# Minibinder variants against a bacterial four-helix bundle protein

The binder covers a helical face of a bacterial four-helix bundle protein, where hydrophobic and small side chains lie among charged ones.

Target sequence: MYARSFEELNIWQSSQDLSVQIYALFKACHDYGFKDQIQRAAVSVMNNIAEGFERESKADFARFLLISKASSGEVRSMLYLANKLNYLTKDQSDGLITSYKKLSTSIQSLRKSILQN

Starting binder: MPPFQPTDEELDAFFDEQKVPLTAAGLAAAKEDAREAGSPKELLSAIKFFLELAGAGGAFELFRRLVKERTGLN

Modelled complex:
Amino acid sequence: MYARSFEELNIWQSSQDLSVQIYALFKACHDYGFKDQIQRAAVSVMNNIAEGFERESKADFARFLLISKASSGEVRSMLYLANKLNYLTKDQSDGLITSYKKLSTSIQSLRKSILQN
Amino acid sequence: MPPFQPTDEELDAFFDEQKVPLTAAGLAAAKEDAREAGSPKELLSAIKFFLELAGAGGAFELFRRLVKERTGLN
Repeated sequence: MYARSFEELNIWQSSQDLSVQIYALFKACHDYGFKDQIQRAAVSVMNNIAEGFERESKADFARFLLISKASSGEVRSMLYLANKLNYLTKDQSDGLITSYKKLSTSIQSLRKSILQN
Repeated sequence: MPPFQPTDEELDAFFDEQKVPLTAAGLAAAKEDAREAGSPKELLSAIKFFLELAGAGGAFELFRRLVKERTGLN
């Protein structure tokens, strides 16, 4: 393993930064069900990376990364809806959508690297 | 020989019938892992992981039997 802790992983750091942005953007949102769901999905991206890393089994880590990637897709799906519901401006939603696409690609790259060896 | 991989719909039905409490992300991950499985052994390993993660490891033997029936293996 190249990183000595999950805190050293760029994907974990990015997922945490994006989670902070999700919480900030939805702080004033009164649709509590939507807010709760997107915030849980964002945190799930971050936490599944950390939990997978702590398993130390390559197969388990790869599977937690797959859960993390799926959670990032959930956030991205909800960001499109957030714009349609006028909870976010198009610039806000597009910026985050781009960032979660990038994160998803990076998660998949690490996952494939783990399974290759 | 029939394909050993269940469809997404078959996995949905199995997890629903067995009341497996996977999150939406967990279910999506299980389906992707199952689609990528290159052998029945890989498929069983993947589904075992997600069942155990959800606290529903007891459903694994039923899943294993369904795969055996589908593939004709003992």

All structures here are modelled, and every verdict on binding is a prediction drawn from them, not a measurement. Each variant edits the incumbent, meaning the best binder design so far.

## 1. F49→E

F49, on the binder's third helix, rests against the target's D60, R63 and F64. Against the incumbent, F49→E likely loses heavily on binding. The model finds no reliable placement for the variant, perhaps because glutamate removes a broad hydrophobic surface and brings negative charge toward the target's D60.

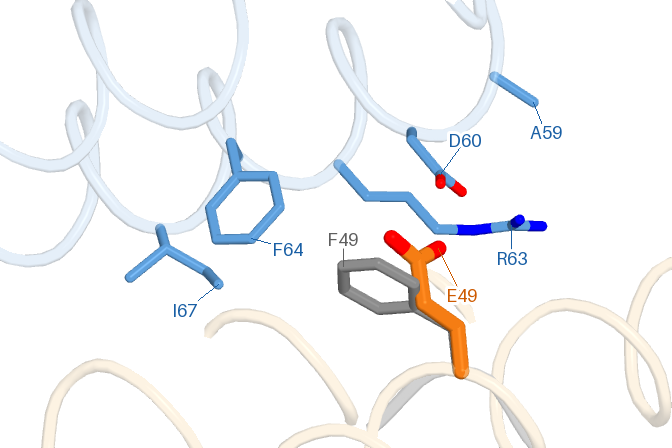
F49→E laid onto the incumbent's pose, with the old side chain gray, the new one orange and target residues, including D60, R63 and F64, blue. Only one of the repeated predictions is pictured each time, with dashes for its possible hydrogen bonds; the description keeps to bonds found in a majority of the models.

## 2. A25→R and A29→F

On the binder's second helix, A25 sits against the target's A70 and S71, and A29 against its L66 and I67. The pair of edits seems to hurt predicted binding badly. No dependable pose emerges. Large side chains may hold the helices apart, though either edit could be responsible.

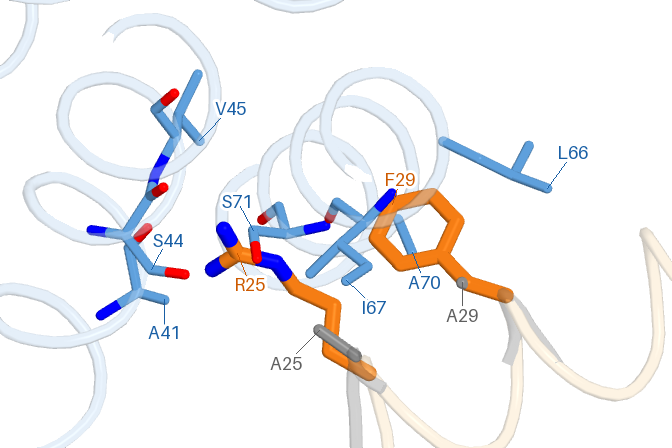
A25→R and A29→F laid onto the incumbent's pose, near target L66, I67, A70 and S71.

## 3. E36→N and F49→A

The binder's E36 forms a salt bridge with target R111, while F49 covers target D60, R63 and F64. E36→N with F49→A: a much worse binder, by prediction. The binding mode becomes uncertain. A charge and an aromatic ring disappear together, so their costs cannot be separated.

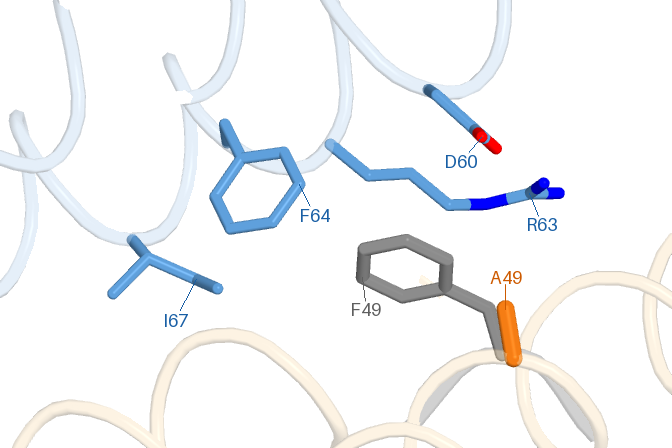
F49→A overlaid on the incumbent's pose, with target D60, R63, F64 and I67.

## 4. E36→D and S45→W

E36 pairs with target R111, and S45, on the binder's third helix, hydrogen-bonds to target R63. Versus the incumbent, this variant is predicted to be by far the weaker binder. It cannot be placed with confidence. Aspartate may fall short of its partner, tryptophan may crowd target R63, or both.

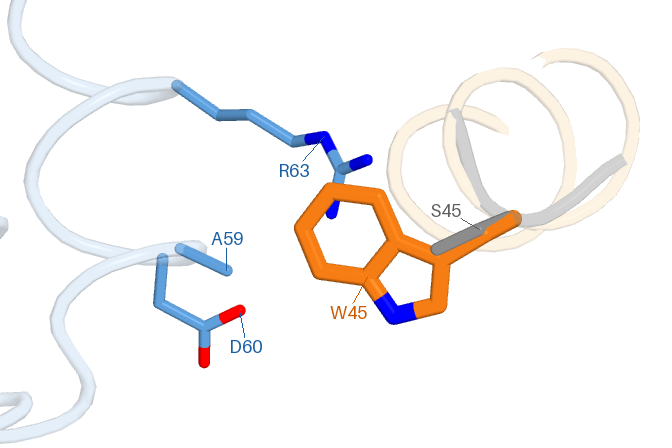
S45→W overlaid on the incumbent's pose, beside target A59, D60 and R63.

## 5. A46→Q

A46, on the binder's third helix, only grazes target R63. The computed call on A46→Q is worse. With no trustworthy pose, contacts cannot explain the result, though a longer side chain may fit poorly here. The starting design remains the incumbent.

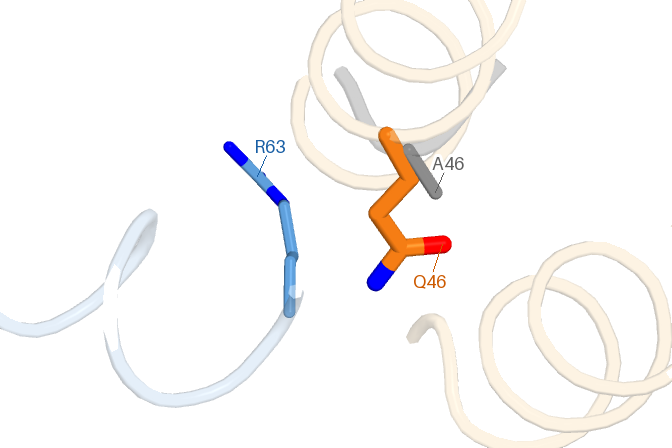
A46→Q beside target R63.

## 6. L53→K

L53, further along the binder's third helix, leans on target F64. Against the incumbent, L53→K likely wins on predicted binding by a wide margin, and it is carried forward.

K53 touches both F64 and I67 of the target, and the binder's F50 gains contact with target R63. Lysine plausibly suits the edge of this hydrophobic patch because its carbon chain can lie along the surface while its charged tip stays in water.

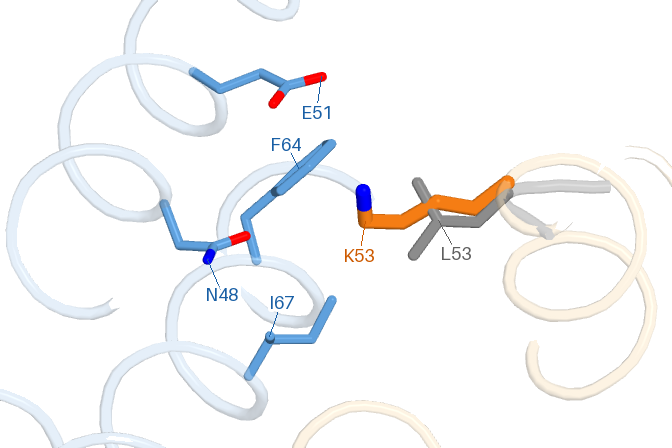
L53→K with target N48, E51, F64 and I67.

## 7. A29→L and K53→S

The binder's A29 nestles against target L66 and I67, and K53 lies across target F64 and I67. Together these edits seem to damage predicted binding severely. The model settles on no clear pose. Leucine may overfill a close fit and serine is probably too short to replace lysine's contacts, but neither is tested alone.

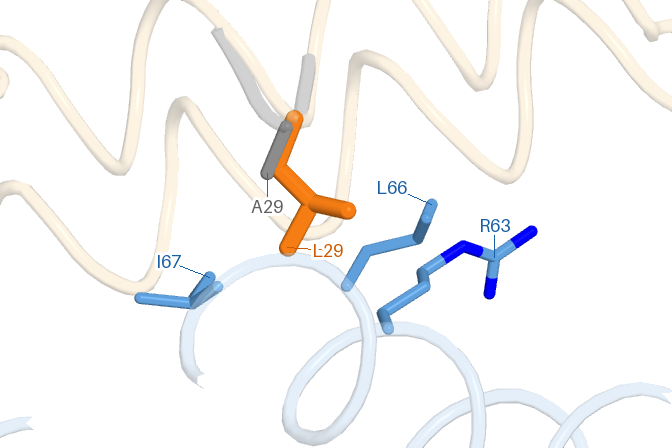
A29→L laid onto the incumbent's pose, near target R63, L66 and I67.

## 8. E42→Q

E42, on the binder's third helix, has only marginal contact with target R63. E42→Q: essentially no change in predicted binding. Q42 is just as peripheral, which suggests that the charge here contributes little. The incumbent keeps E42.

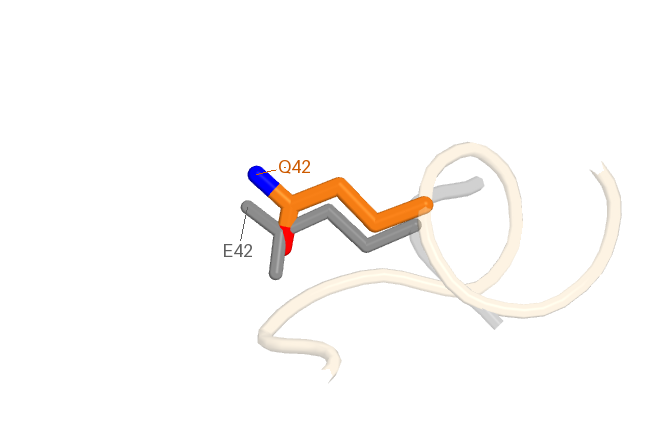
E42→Q, with no target residue close enough to be drawn.

## 9. A25→V

The binder's A25 faces the small target residues A70 and S71. Versus the incumbent, the A25→V variant is probably the weaker binder, according to the model. Valine keeps both contacts and also reaches target I67 and E74. Touching more need not mean fitting better: a branched side chain may crowd a spot where the helices approach closely.

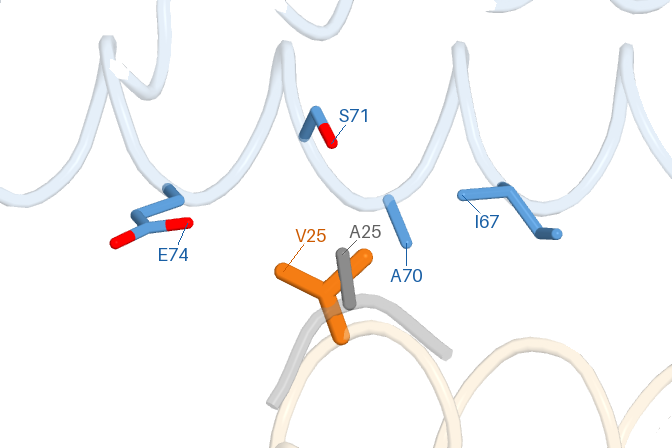
A25→V among target I67, A70, S71 and E74.

## 10. D33→E

In the incumbent, D33 on the second helix makes salt bridges with target R63 and R111 and rests on target L66. For D33→E, the predicted call is far worse.

Glutamate bridges to and lies against target R63 but gives up the other two partners, and the binder's F50 loses its contact with R63. Since the charge is unchanged, the extra length is the likely problem, perhaps because it displaces the arginine.

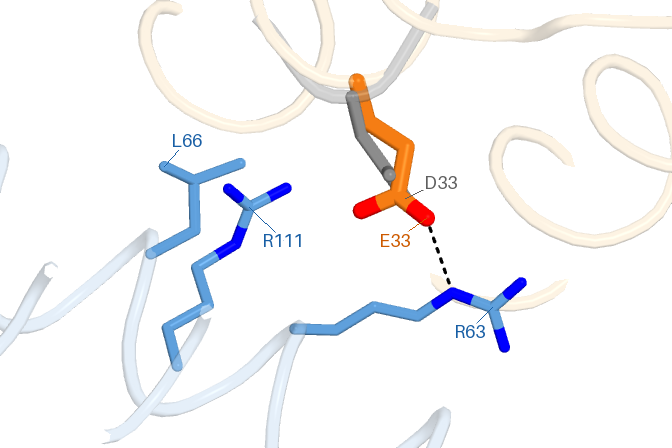
D33→E with target R63, L66 and R111.

## 11. S45→D

The binder's S45 hydrogen-bonds to target R63. Against the incumbent, S45→D is expected to win on binding, and it is carried forward alongside K53.

D45 loses the hydrogen bond and merely brushes that arginine, while the binder's D33 now packs against it. The contacts do not clearly explain the gain, although extra negative charge near a positive side chain may help.

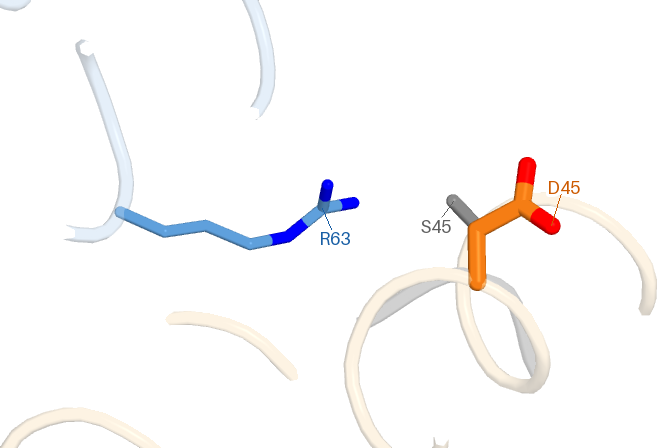
S45→D beside target R63.

## 12. E32→R and F49→Y

E32, on the binder's second helix, touches target L66 and forms a salt bridge with target K69. F49 sits on target D60, R63 and F64. This combination seems to hurt modelled binding greatly. No convincing pose remains. Arginine would face a like charge, and tyrosine's hydroxyl may be hard to bury, but the share of each is unknown.

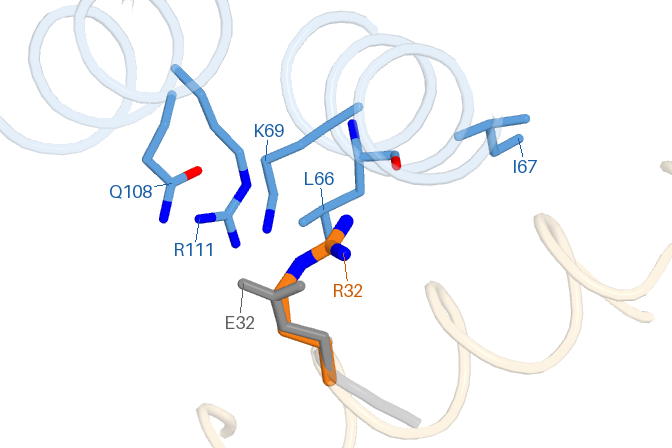
E32→R overlaid on the incumbent's pose, near target L66, K69, Q108 and R111.

## 13. A46→K

The binder's A46 lies just within reach of target R63. A46→K: a far worse binder in the prediction. K46 puts positive charge close to target R111, and the binder's D33 gains a salt bridge to R111 while losing its packing against R63. Repulsion probably contributes, but neutral glutamine also fares poorly here, so size may matter as well.

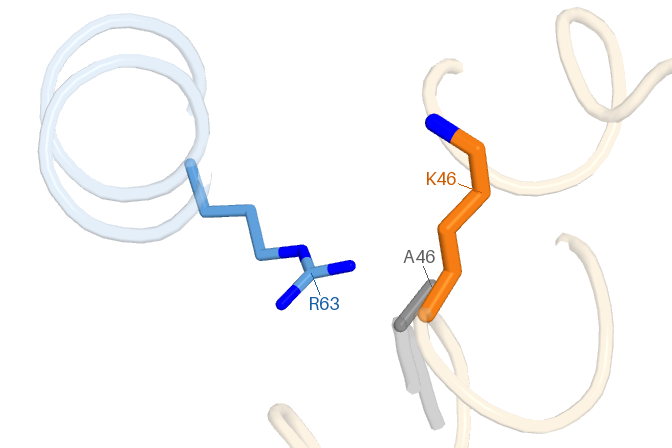
A46→K beside target R63.

## 14. G26→E and D33→N

G26, on the binder's second helix, has no consistent target contact. D33 touches target R63 and L66, forming a salt bridge with the former. Versus the incumbent, this variant is predicted to be the stronger binder, and both edits are carried forward.

E26 now lies against target I67. N33 keeps the contact with target L66 and hydrogen-bonds to R63, while the binder's E36 loses a salt bridge to target K112. Replacing glycine may add packing and steady the helix, and asparagine preserves aspartate's length, but neither edit can be credited alone.

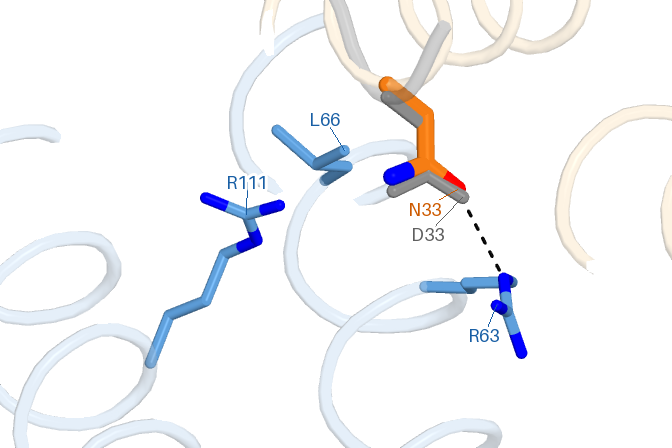
D33→N with target R63, L66 and R111.

## 15. N33→E

The binder's N33 hydrogen-bonds to target R63 and touches target L66. The model's call on N33→E is worse. Glutamate packs against R63 and forms a salt bridge with it, but leaves L66, and the binder's F50 again loses R63. As in variant 10, a short side chain appears to matter more here than a negative charge.

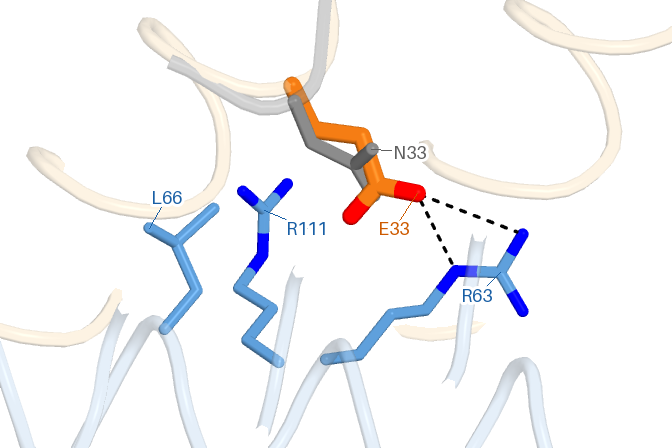
N33→E with target R63, L66 and R111.

## 16. A25→Y and F49→W

The binder's A25 meets target A70 and S71, and F49 meets target D60, R63 and F64. Against the incumbent, the pair likely loses a great deal of predicted binding. The model cannot place the variant reliably. Both edits add bulk, so crowding is plausible at either site.

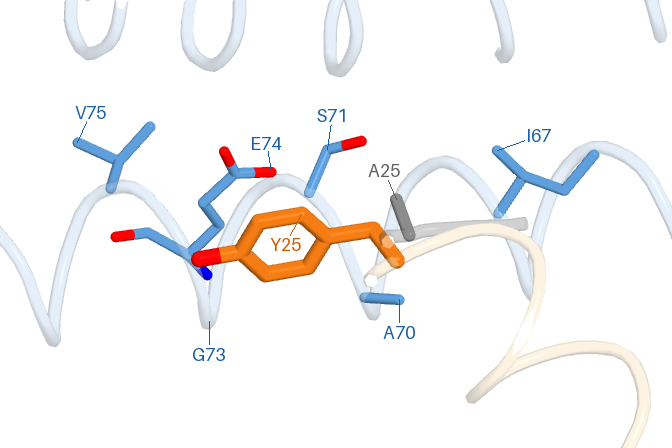
A25→Y laid onto the incumbent's pose, near target I67, A70, S71 and E74.

## 17. A28→S and F49→L

A28, on the binder's second helix, skims target A70, while F49 presses on target D60, R63 and F64. These edits seem to weaken predicted binding sharply. The pose is again unresolved. Losing the flat ring is the likelier cause, given how little A28 touches, but the serine cannot be ruled out.

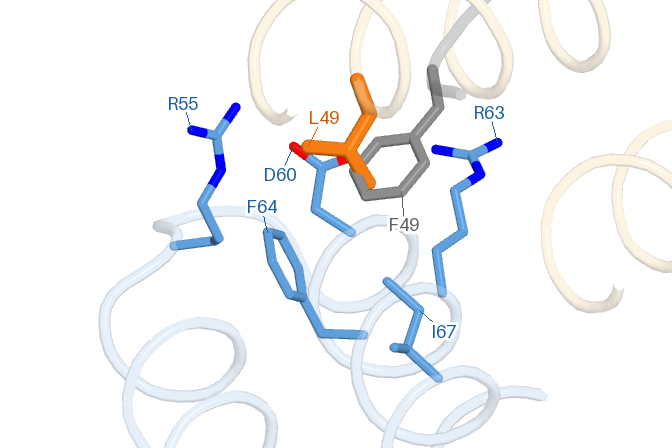
F49→L with target R55, D60, R63, F64 and I67.

## What the target wants from a binder

The best design overall is variant 14, which carries G26→E, D33→N, S45→D and L53→K. It ranks far above the start, and its interface is predicted with confidence.

Final binder: MPPFQPTDEELDAFFDEQKVPLTAAELAAAKENAREAGSPKELLDAIKFFLEKAGAGGAFELFRRLVKERTGLN

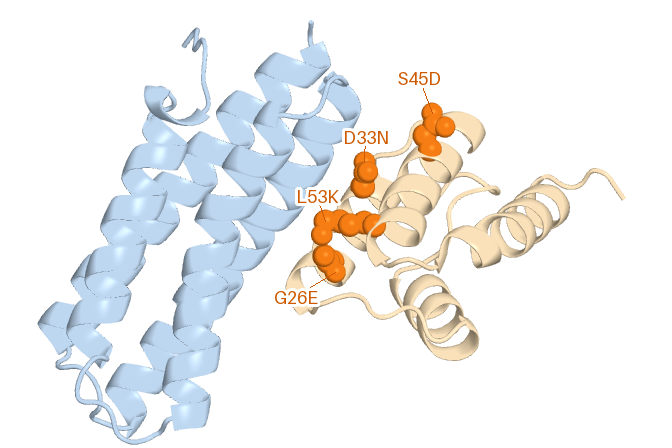
The final complex, with the target pale blue, the binder pale orange and the side chains that differ from the start as orange spheres.

On the binder's second helix, the predictions favor alanine at 25 and 29, close against the target's L66, I67, A70 and S71, although position 29 is never edited alone. They favor a short polar residue at 33 that reaches both R63 and L66 of the target, with N33 and E26 supported as a pair. The binder's E32 and E36 supply salt bridges to target K69 and R111.

On the third helix, they favor F49 and F50 over the target's R63, F64 and I67, with lysine at 53 and aspartate at 45. Every variant that replaces F49 ranks far lower, though only F49→E isolates that position. Position 42 accepts glutamate or glutamine about equally.

The predictions argue against added bulk at binder position 25, glutamate at 33 or 49, and long side chains at 46, especially a positive one near the target's arginines.